# A nanobody against a cytoplasmic protein from Candidatus Omnitrophota

The target is a cytoplasmic protein, or possibly one domain of it, from an unclassified Candidatus Omnitrophota organism.

Target sequence: MVIGTLQLELRFHKPRSLKEKRVLLKSLTARIRKQFNVSIAELDGMDVWQRSRVAIAAVGRGRSSVNRNLDYVLDFIHEERQIEITKQQMELL

Starting nanobody, numbered sequentially along the chain: QVQLQESGGGLVQAGGSLRLSCAASGNIFSNNNNGWYRQAPGKEREFVAAILASGSLNYADSVKGRFTISRDNAKNTVYLQMNSLKPEDTAVYYCASMVSPYWGQGTQVTVSS

Structure prediction before any mutation:
């Protein structure tokens, strides 16, 4: 059994309010939950409109499959035009 | 034990190019995520580029179109080709394995105007 974690710091380019940032983040996390078999949670930045820290977790049988699944999530987020990843760290447990 | 060694930094004029190398003492790049980070004086370390286990490439917005990350699994080496360098690219550049928290000691890049 392998547990993979992915911690990200995100910067939001367009929001002009905390409400707008939360809409973008909720949209992103909902799409991630729908497309990928992962858990995702916001860890920090709930009261700041320009950034957020999030964690993503996956479980699987092997290191390669867990790494690949989290890589797909990374690629998905990197394609978002309104959101930039400013830090990314993956660990396999 | 695994060690990372960055090389290829130096002083270059704006508009110039540099190629950074990161060699590992163990086989930690094959089938793993690898990346480059940089830290300018008085600033936090920031993401620059990543090459994923799949071969997919990720870049920070500030370097897209100018920098290219690559990996040679046979040589256990990761590269960062930096073109069209700007003074704001001045920093210490670190390579890292993203699957395990191995960091190099860094290589200084200085871009003069």
């Amino acid at each position: 059994m392998v547990i993979g974690t992915l911690q990200l710091e995100l910067r939001f380019h367009k929001p002009r309010s905390l409400k707008e940032k939360r809409v973008l983040l909720k949209s992103l996390t909902a799409r991630i939950r729908k497309q990928f078999n992962v858990s995702i949670a916001e860890l920090d930045g709930m009261d700041v409109w320009q950034r957020s820290r999030v964690a993503i977790a996956a479980v699987g049988r092997g290191r390669s499959s867990v790494n690949r699944n989290l890589d797909y999530v990374l690629d998905f987020i990197h394609e978002e035009r309104q959101i930039e990843i400013t830090k990314q760290q993956m660990e396999l447990l | 034990q695994v060690q990372l060694q960055e090389s290829g930094g130096g002083l270059v004029q704006a508009g110039g190019s540099l190629r950074l190398s990161c060699a590992a003492s163990g086989n930690i790049f094959s089938n793993n995520n690898n990346g480059w980070y940089r830290q300018a004086p008085g600033k936090e370390r920031e993401f620059v580029a990543a090459i994923l286990a799949s071969g997919s490439l990720n870049y920070a917005d500030s370097v897209k179109g100018r920098f290219t990350i690559s990996r040679d699994n046979a040589k256990n080496t990761v590269y960062l080709q930096m073109n069209s360098l700007k003074p704001e690219d001045t920093a210490v550049y670190y390579c890292a394995s993203m699957v395990s928290p191995y960091w190099g000691q860094g290589t200084q890049v200085t871009v003069s105007s």

All structures and effects described here come from a prediction model, and real binding may differ.

## CDR1 and CDR2 along the target helix

The first variant is Asn33Thr + Ser54Arg + Met98Thr. In CDR1, Asn33 hydrogen-bonds to target Asn67 and Asp71, and in CDR2, Ser54 grazes the same aspartate. Met98, in CDR3, rests on target Gln88 and pairs backbones with target Met90. The combination is predicted to be strongly deleterious, so the starting sequence remains the working design. The model cannot place the variant reliably, leaving no contacts from which to assign a cause.

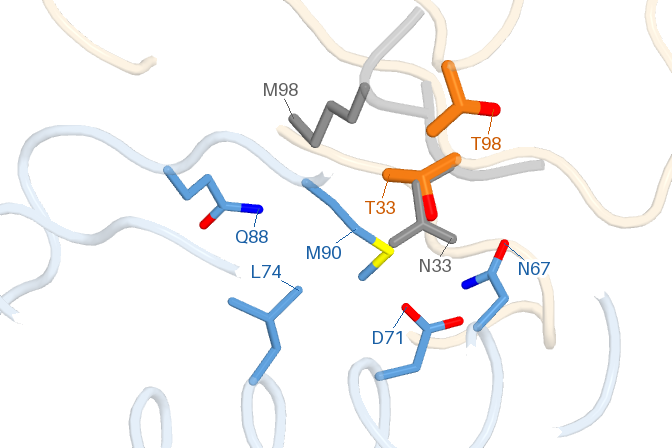
Asn33Thr and Met98Thr are overlaid on the earlier pose near target Asn67, Asp71 and Met90, with old side chains gray, new ones orange and target residues blue. In every panel, a dashed line is a polar contact in that particular model; the text counts only contacts that most of the models share.

Asn33Phe + Ala50Pro + Leu52Asp alters the same hydrogen-bonding asparagine, an alanine that brushes target Gln88, and a leucine lying against target Asp71. The calculation strongly disfavors it, and it is dropped. No dependable complex emerges. Plausibly, phenylalanine forfeits the hydrogen bonds, Asp52 repels the target aspartate, and proline strains the strand leading into CDR2.

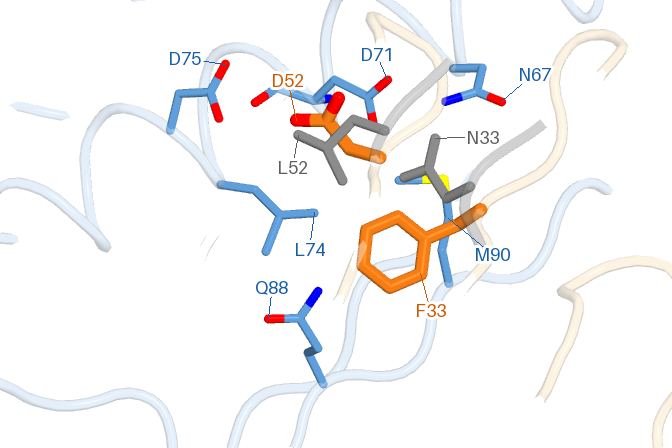
Asn33Phe and Leu52Asp are shown on the earlier pose beside target Asn67, Asp71 and Leu74.

Asn33Lys + Leu52Asn + Ala53Thr + Asn58Ser again changes two residues facing target Asp71. It also replaces Ala53, which skims target Asn67 and Asp71, and Asn58, which hydrogen-bonds to target Asp75 and His78. The set is predicted to be highly deleterious and is discarded. Its binding mode is uncertain. Lysine could complement an aspartate, but may be too long for a site that asparagine already reaches.

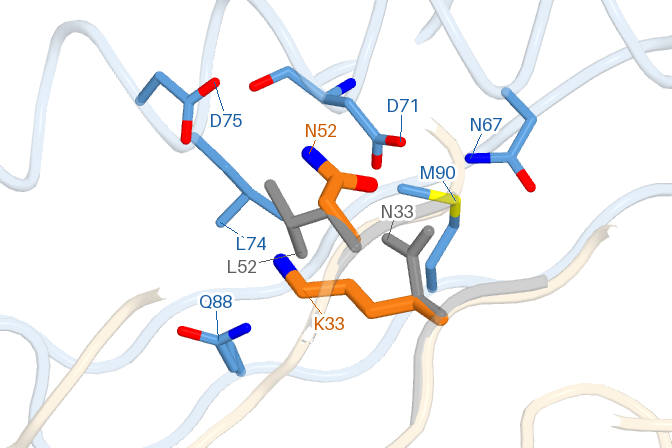
Asn33Lys and Leu52Asn are superimposed on the earlier pose near target Asn67, Asp71 and Asp75.

In Asn33Phe + Leu52Asn + Ser54His + Asn58Phe, three residues around target Asp71 change together with the asparagine that bonds to target Asp75 and His78. This variant is heavily disfavored by the calculation, and the working design stands. With its position unresolved, one can only infer that exchanging two hydrogen-bonding amides for phenyl rings suits this polar helix face poorly.

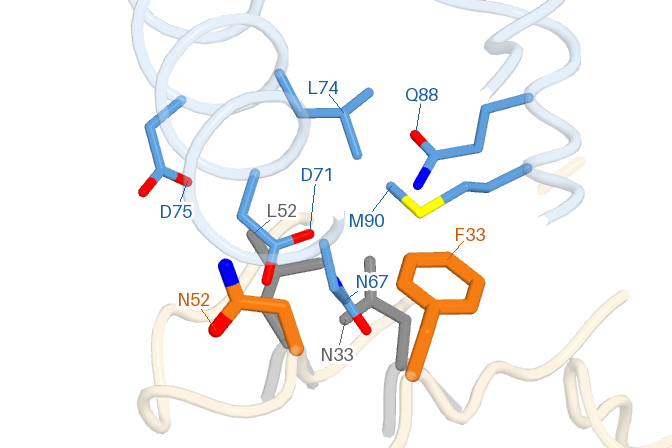
Asn33Phe and Leu52Asn appear on the earlier pose with target Asn67, Asp71 and Leu74.

## The surface around target Arg63 and Leu92

Asn32Tyr + Met98Thr replaces a CDR1 residue that only just reaches target Asn67, along with the methionine lying on target Gln88 and Met90. The pair is predicted to be beneficial and becomes the working design.

Tyr32 now lies against target Arg63 and Leu92. Thr98 hydrogen-bonds to target Asn67 and, through backbone, to Arg63, while contacting Met90 and Leu92. Binder Val99 gains a backbone hydrogen bond with target Arg63 as well. Elsewhere, binder Phe47 loses its contacts with target His78 and Thr86, and binder Asn58 its bond to target Asp75. The likely gain is fuller coverage where helix meets strand: an aromatic ring suits both arginine and leucine, and threonine offers a hydroxyl and a methyl to a mixed surface. Neither substitution can be credited alone.

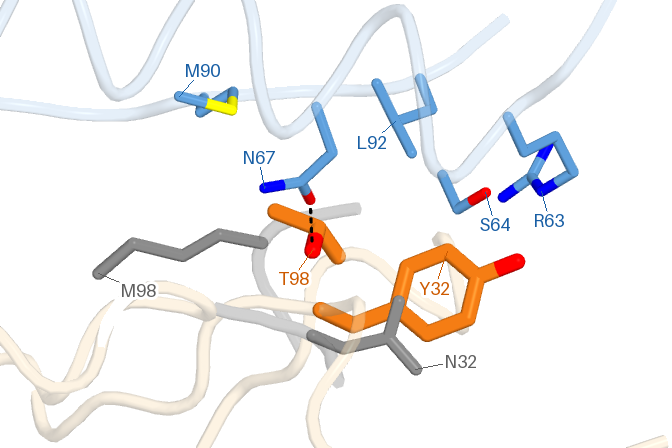
Met98Thr and Asn32Tyr are shown with the old binder laid onto the new pose, beside target Arg63, Asn67, Met90 and Leu92.

Tyr32Gln + Ala50Tyr removes the ring from target Arg63 and Leu92 and enlarges the alanine near target Gln88. A large deleterious effect is predicted, and neither change is kept. The model settles on no trustworthy arrangement. Glutamine probably covers less surface than the ring, while a tyrosine at binder position 50 may lack room.

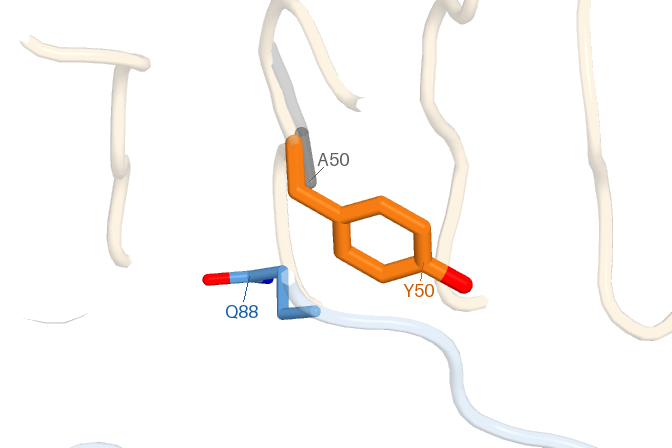
Ala50Tyr is overlaid on the earlier pose next to target Gln88.

Tyr32Leu + Thr98Ser changes both residues that share target Arg63 and Leu92. The calculation disfavors the pair by a wide margin, so it is set aside. Although the geometry is uncertain, the result suggests that shape matters here: leucine stays hydrophobic but lacks a flat face, and serine keeps the hydroxyl but loses the methyl.

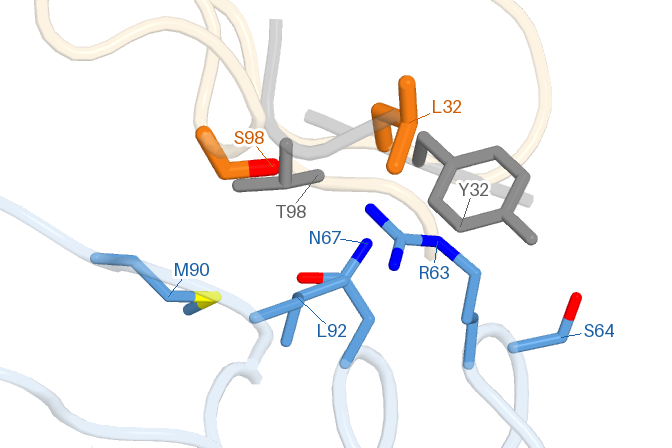
Thr98Ser and Tyr32Leu are shown with target Arg63, Asn67, Met90 and Leu92.

Tyr32Arg + Asn33Thr + Ser54Thr + Ser56Lys alters the ring on target Arg63, the asparagine bonded to target Asn67 and Asp71, and two serines in light contact with target Asp75. It is predicted to be strongly deleterious and goes no further. No reliable placement is found. Arg32 would bring positive charge close to target Arg63, which may outweigh any attraction between Lys56 and target Asp75.

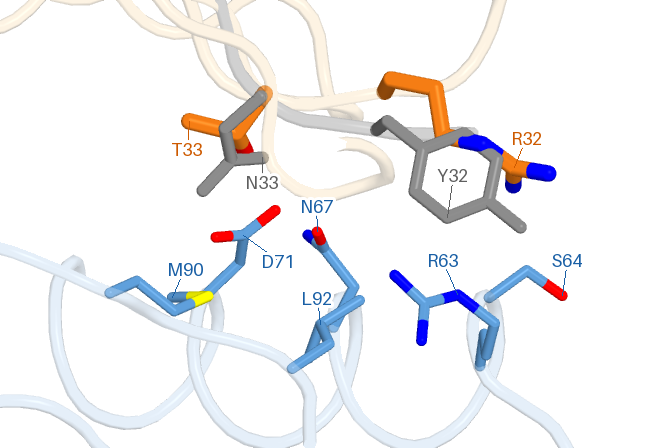
Asn33Thr and Tyr32Arg are drawn on the earlier pose near target Arg63, Asn67 and Asp71.

Tyr32Arg + Asn33Lys + Ser100Lys replaces the same CDR1 pair and a CDR3 serine at the fringe of target Arg63. This too is strongly disfavored by the calculation and left behind. The complex is poorly defined, but charge repulsion is a reasonable inference when so many basic side chains gather near a target arginine.

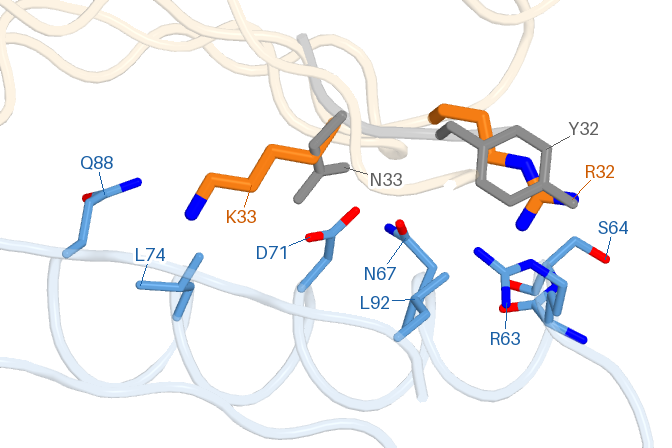
Asn33Lys and Tyr32Arg are superimposed on the earlier pose by target Arg63, Asn67 and Asp71.

Asn33Thr + Val99Ala + Pro101Gly changes the partner of target Asn67 and Asp71, the valine with a backbone bond to target Arg63, and a proline with no lasting target contact. The predicted effect is deleterious, and the working design is retained. Thr33 preserves both hydrogen-bond partners, adds a backbone bond with target Asn67 and reaches target Met90. Ala99 keeps only a glancing contact with target Arg63. These mixed changes do not clearly explain the decline, which might instead reflect a looser CDR3 once glycine replaces proline.

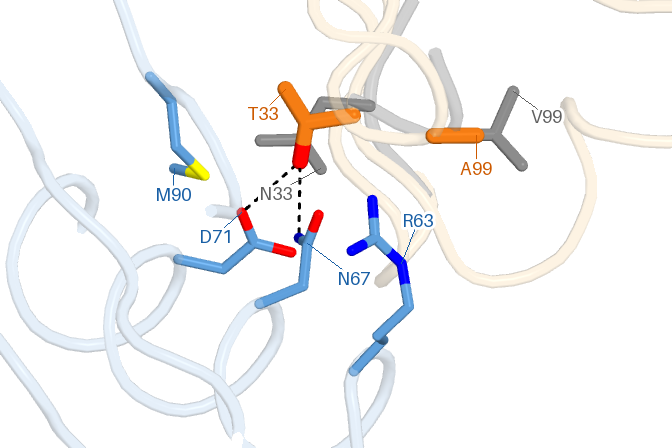
Asn33Thr and Val99Ala are shown beside target Arg63, Asn67, Asp71 and Met90.

## The helix face from target Ser64 to His78

Tyr32Thr + Leu52Gly + Ser54Asn + Ser56Ile replaces the ring on target Arg63 and Leu92, the leucine now covering target Asp71 and Leu74, and the serines near target Asp75. The calculation strongly disfavors the variant, which is not retained. It cannot be positioned with confidence, perhaps because shrinking binder residues 32 and 52 removes packing from two separate patches.

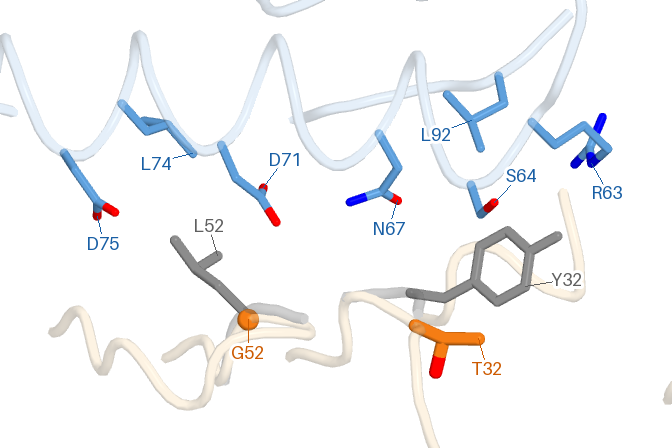
Tyr32Thr and Leu52Gly are overlaid on the earlier pose with target Arg63, Asp71, Leu74 and Leu92.

Tyr32Asn + Leu52Tyr restores the original residue near target Arg63 and changes the leucine against target Asp71 and Leu74. Predicted to be markedly deleterious, it is also dropped. The model gives no credible binding mode. The reversion presumably surrenders the ring's contacts, and Tyr52 may be too bulky for its place on the helix.

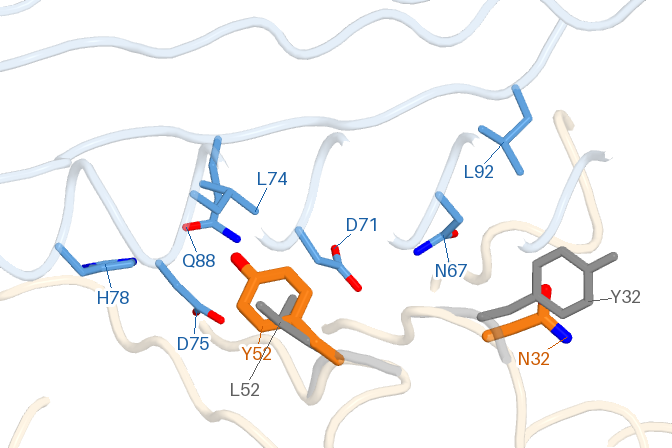
Leu52Tyr and Tyr32Asn appear on the earlier pose near target Asp71, Leu74 and Leu92.

Asn31Asp + Ala53Leu + Ser56Asp alters an asparagine resting on target Ser64, the alanine skimming target Asn67 and Asp71, and the serine near target Asp75. The set is strongly disfavored by the calculation, leaving the working design unchanged. Its contacts cannot be trusted, but Asp56 is a plausible liability because it would face another carboxylate.

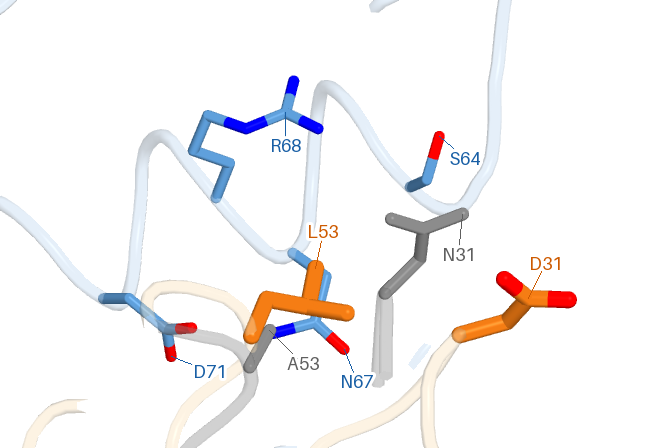
Ala53Leu and Asn31Asp are shown with target Ser64, Asn67, Arg68 and Asp71.

Tyr32Arg + Asn33Thr + Thr98Phe + Ser100Asn changes the residues that cover target Arg63, Asn67, Met90 and Leu92, including the bond from binder Asn33 to target Asp71. The effect is predicted to be severely deleterious, and the variant is discarded. No convincing complex forms in the model. Arg32 again risks repulsion, and Phe98 cannot reproduce the hydrogen bonding of a threonine hydroxyl.

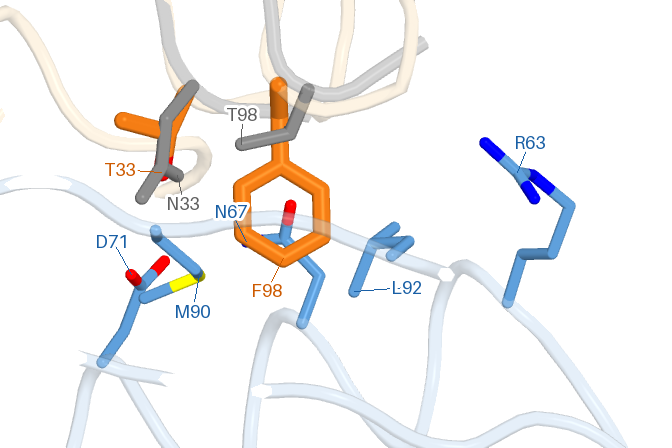
Thr98Phe and Asn33Thr are drawn on the earlier pose near target Asn67, Asp71, Met90 and Leu92.

Leu52Ile + Ala53Leu + Ser56Thr changes the leucine on target Asp71 and Leu74, the alanine lightly touching target Asn67 and Asp71, and the serine at the edge of target Asp75. The calculation strongly favors this variant, making it the working design.

Ile52 keeps the leucine's contacts. Leu53 extends across target Arg68 and Asp71 and makes a backbone hydrogen bond with the latter, while Thr56 bonds to target Asp75 and leans on His78. Binder Ser54 also gains a bond to target Asp75. In the framework, Phe47 settles against target Thr86 and Lys87, and Asp61 loses its packing against target Glu84. Modestly larger, uncharged side chains appear to fill gaps along the helix. Leu53 also occurred with Asp31 and Asp56, which suggests that those aspartates contributed to the earlier loss.

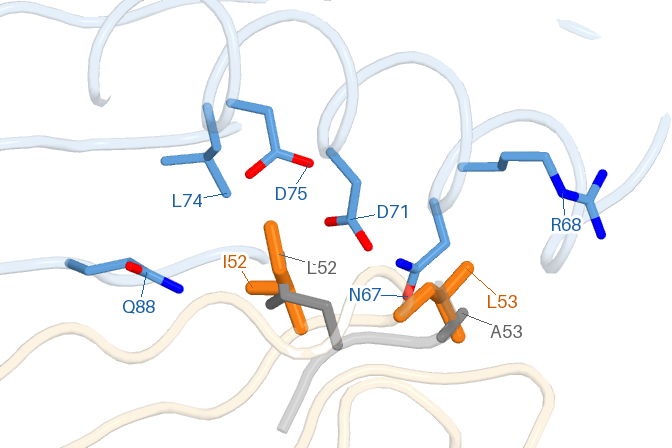
Leu52Ile and Ala53Leu are shown against target Arg68, Asp71 and Leu74.

## Around the target aspartates and Met90

Asn33Thr + Ile52Leu + Ser54Arg + Val99Gly replaces the asparagine bonded to target Asn67 and Asp71, the isoleucine on target Asp71 and Leu74, the serine bonded to target Asp75, and the valine linked through backbone to target Arg63. The combination is predicted to be beneficial, and all four substitutions enter the working design.

Arg54 forms a salt bridge with target Asp75 and lies along Tyr72. Thr33 keeps both hydrogen-bond partners and adds target Met90, Leu52 matches the isoleucine's contacts, and Tyr32 now also touches target Asn67. Gly99 gives up the backbone bond, so that bond seems dispensable. Charge pairing and extra packing probably explain the gain. Thr33, Arg54 and Thr98 were strongly disfavored together in the starting sequence, so their value evidently depends on context, possibly on the support of Tyr32 and the remodelled CDR2.

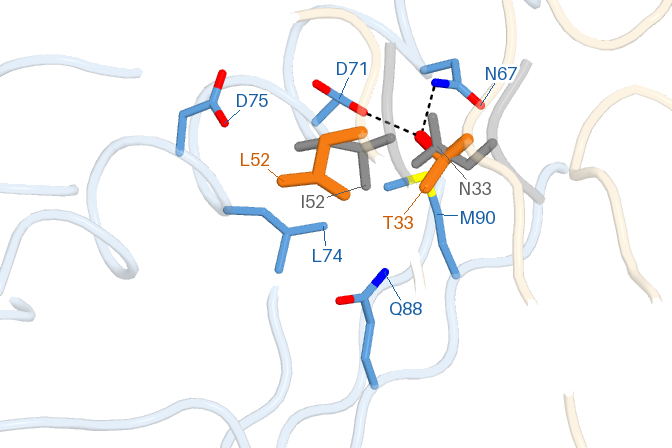
Asn33Thr and Ile52Leu are shown with target Asn67, Asp71, Leu74 and Met90.

Thr33Asp + Thr98Asp replaces the two threonines that hydrogen-bond to target Asn67 and contact Met90. The calculation strongly disfavors the pair, and both threonines stay. The variant has no well-defined placement. Asp33 would probably repel target Asp71, and Asp98 would press a charge against target Met90 and Leu92.

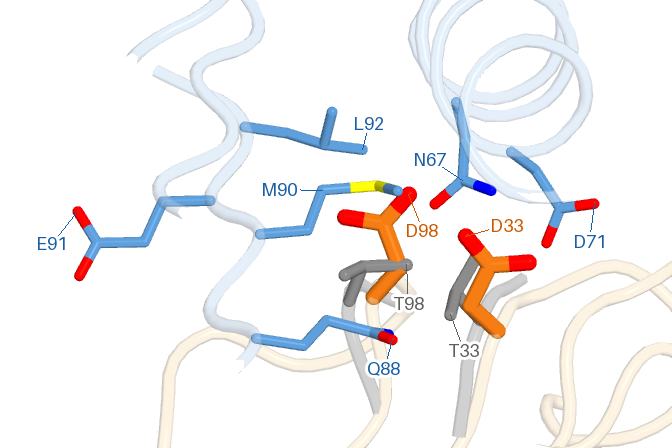
Thr98Asp and Thr33Asp are overlaid on the earlier pose near target Asn67, Asp71, Met90 and Leu92.

## The assembled interface

The best design overall carries Asn32Tyr + Asn33Thr + Ala53Leu + Ser54Arg + Ser56Thr + Met98Thr + Val99Gly. It is strongly favored over the start, and its interface is predicted with confidence.

Final sequence: QVQLQESGGGLVQAGGSLRLSCAASGNIFSNYTNGWYRQAPGKEREFVAAILLRGTLNYADSVKGRFTISRDNAKNTVYLQMNSLKPEDTAVYYCASTGSPYWGQGTQVTVSS

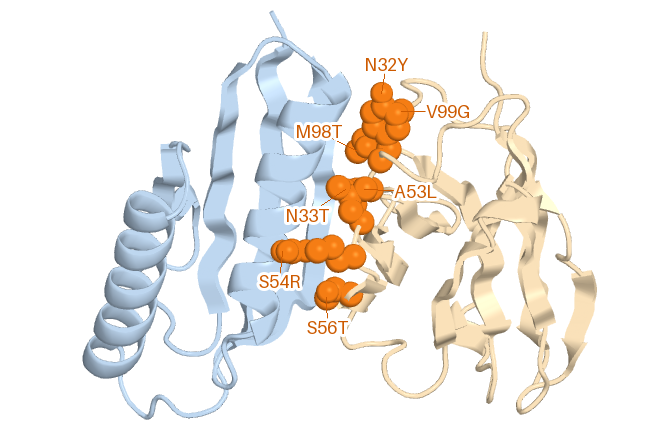
The whole final complex is shown with the target pale blue, the binder pale orange and the side chains that differ from the start as orange spheres.

Around target Arg63, Asn67, Met90 and Leu92, the predictions favor an aromatic tyrosine at binder position 32 and compact residues that both hydrogen-bond and pack, namely threonines at 33 and 98. Along the helix, they favor leucine or isoleucine at binder position 52 against target Leu74, leucine at 53 against Arg68, arginine at 54 paired with Asp75, and threonine at 56 between Asp75 and His78.

Unchanged residues complete the modelled interface. Binder Tyr37, Phe47 and Asn58 hold the target strand from Ile85 to Gln88, while binder Asp61 and Lys64 form salt bridges with target Arg11 and Glu84, respectively, though each also lies near a like charge.

The predictions disfavor variants that remove Tyr32, bring positive charge toward target Arg63, place carboxylates opposite target Asp71 or Asp75, or put bulky residues at binder positions 33, 50 or 98. Because every variant combines substitutions, these preferences are inferred from groups of changes and may depend on the neighboring residues.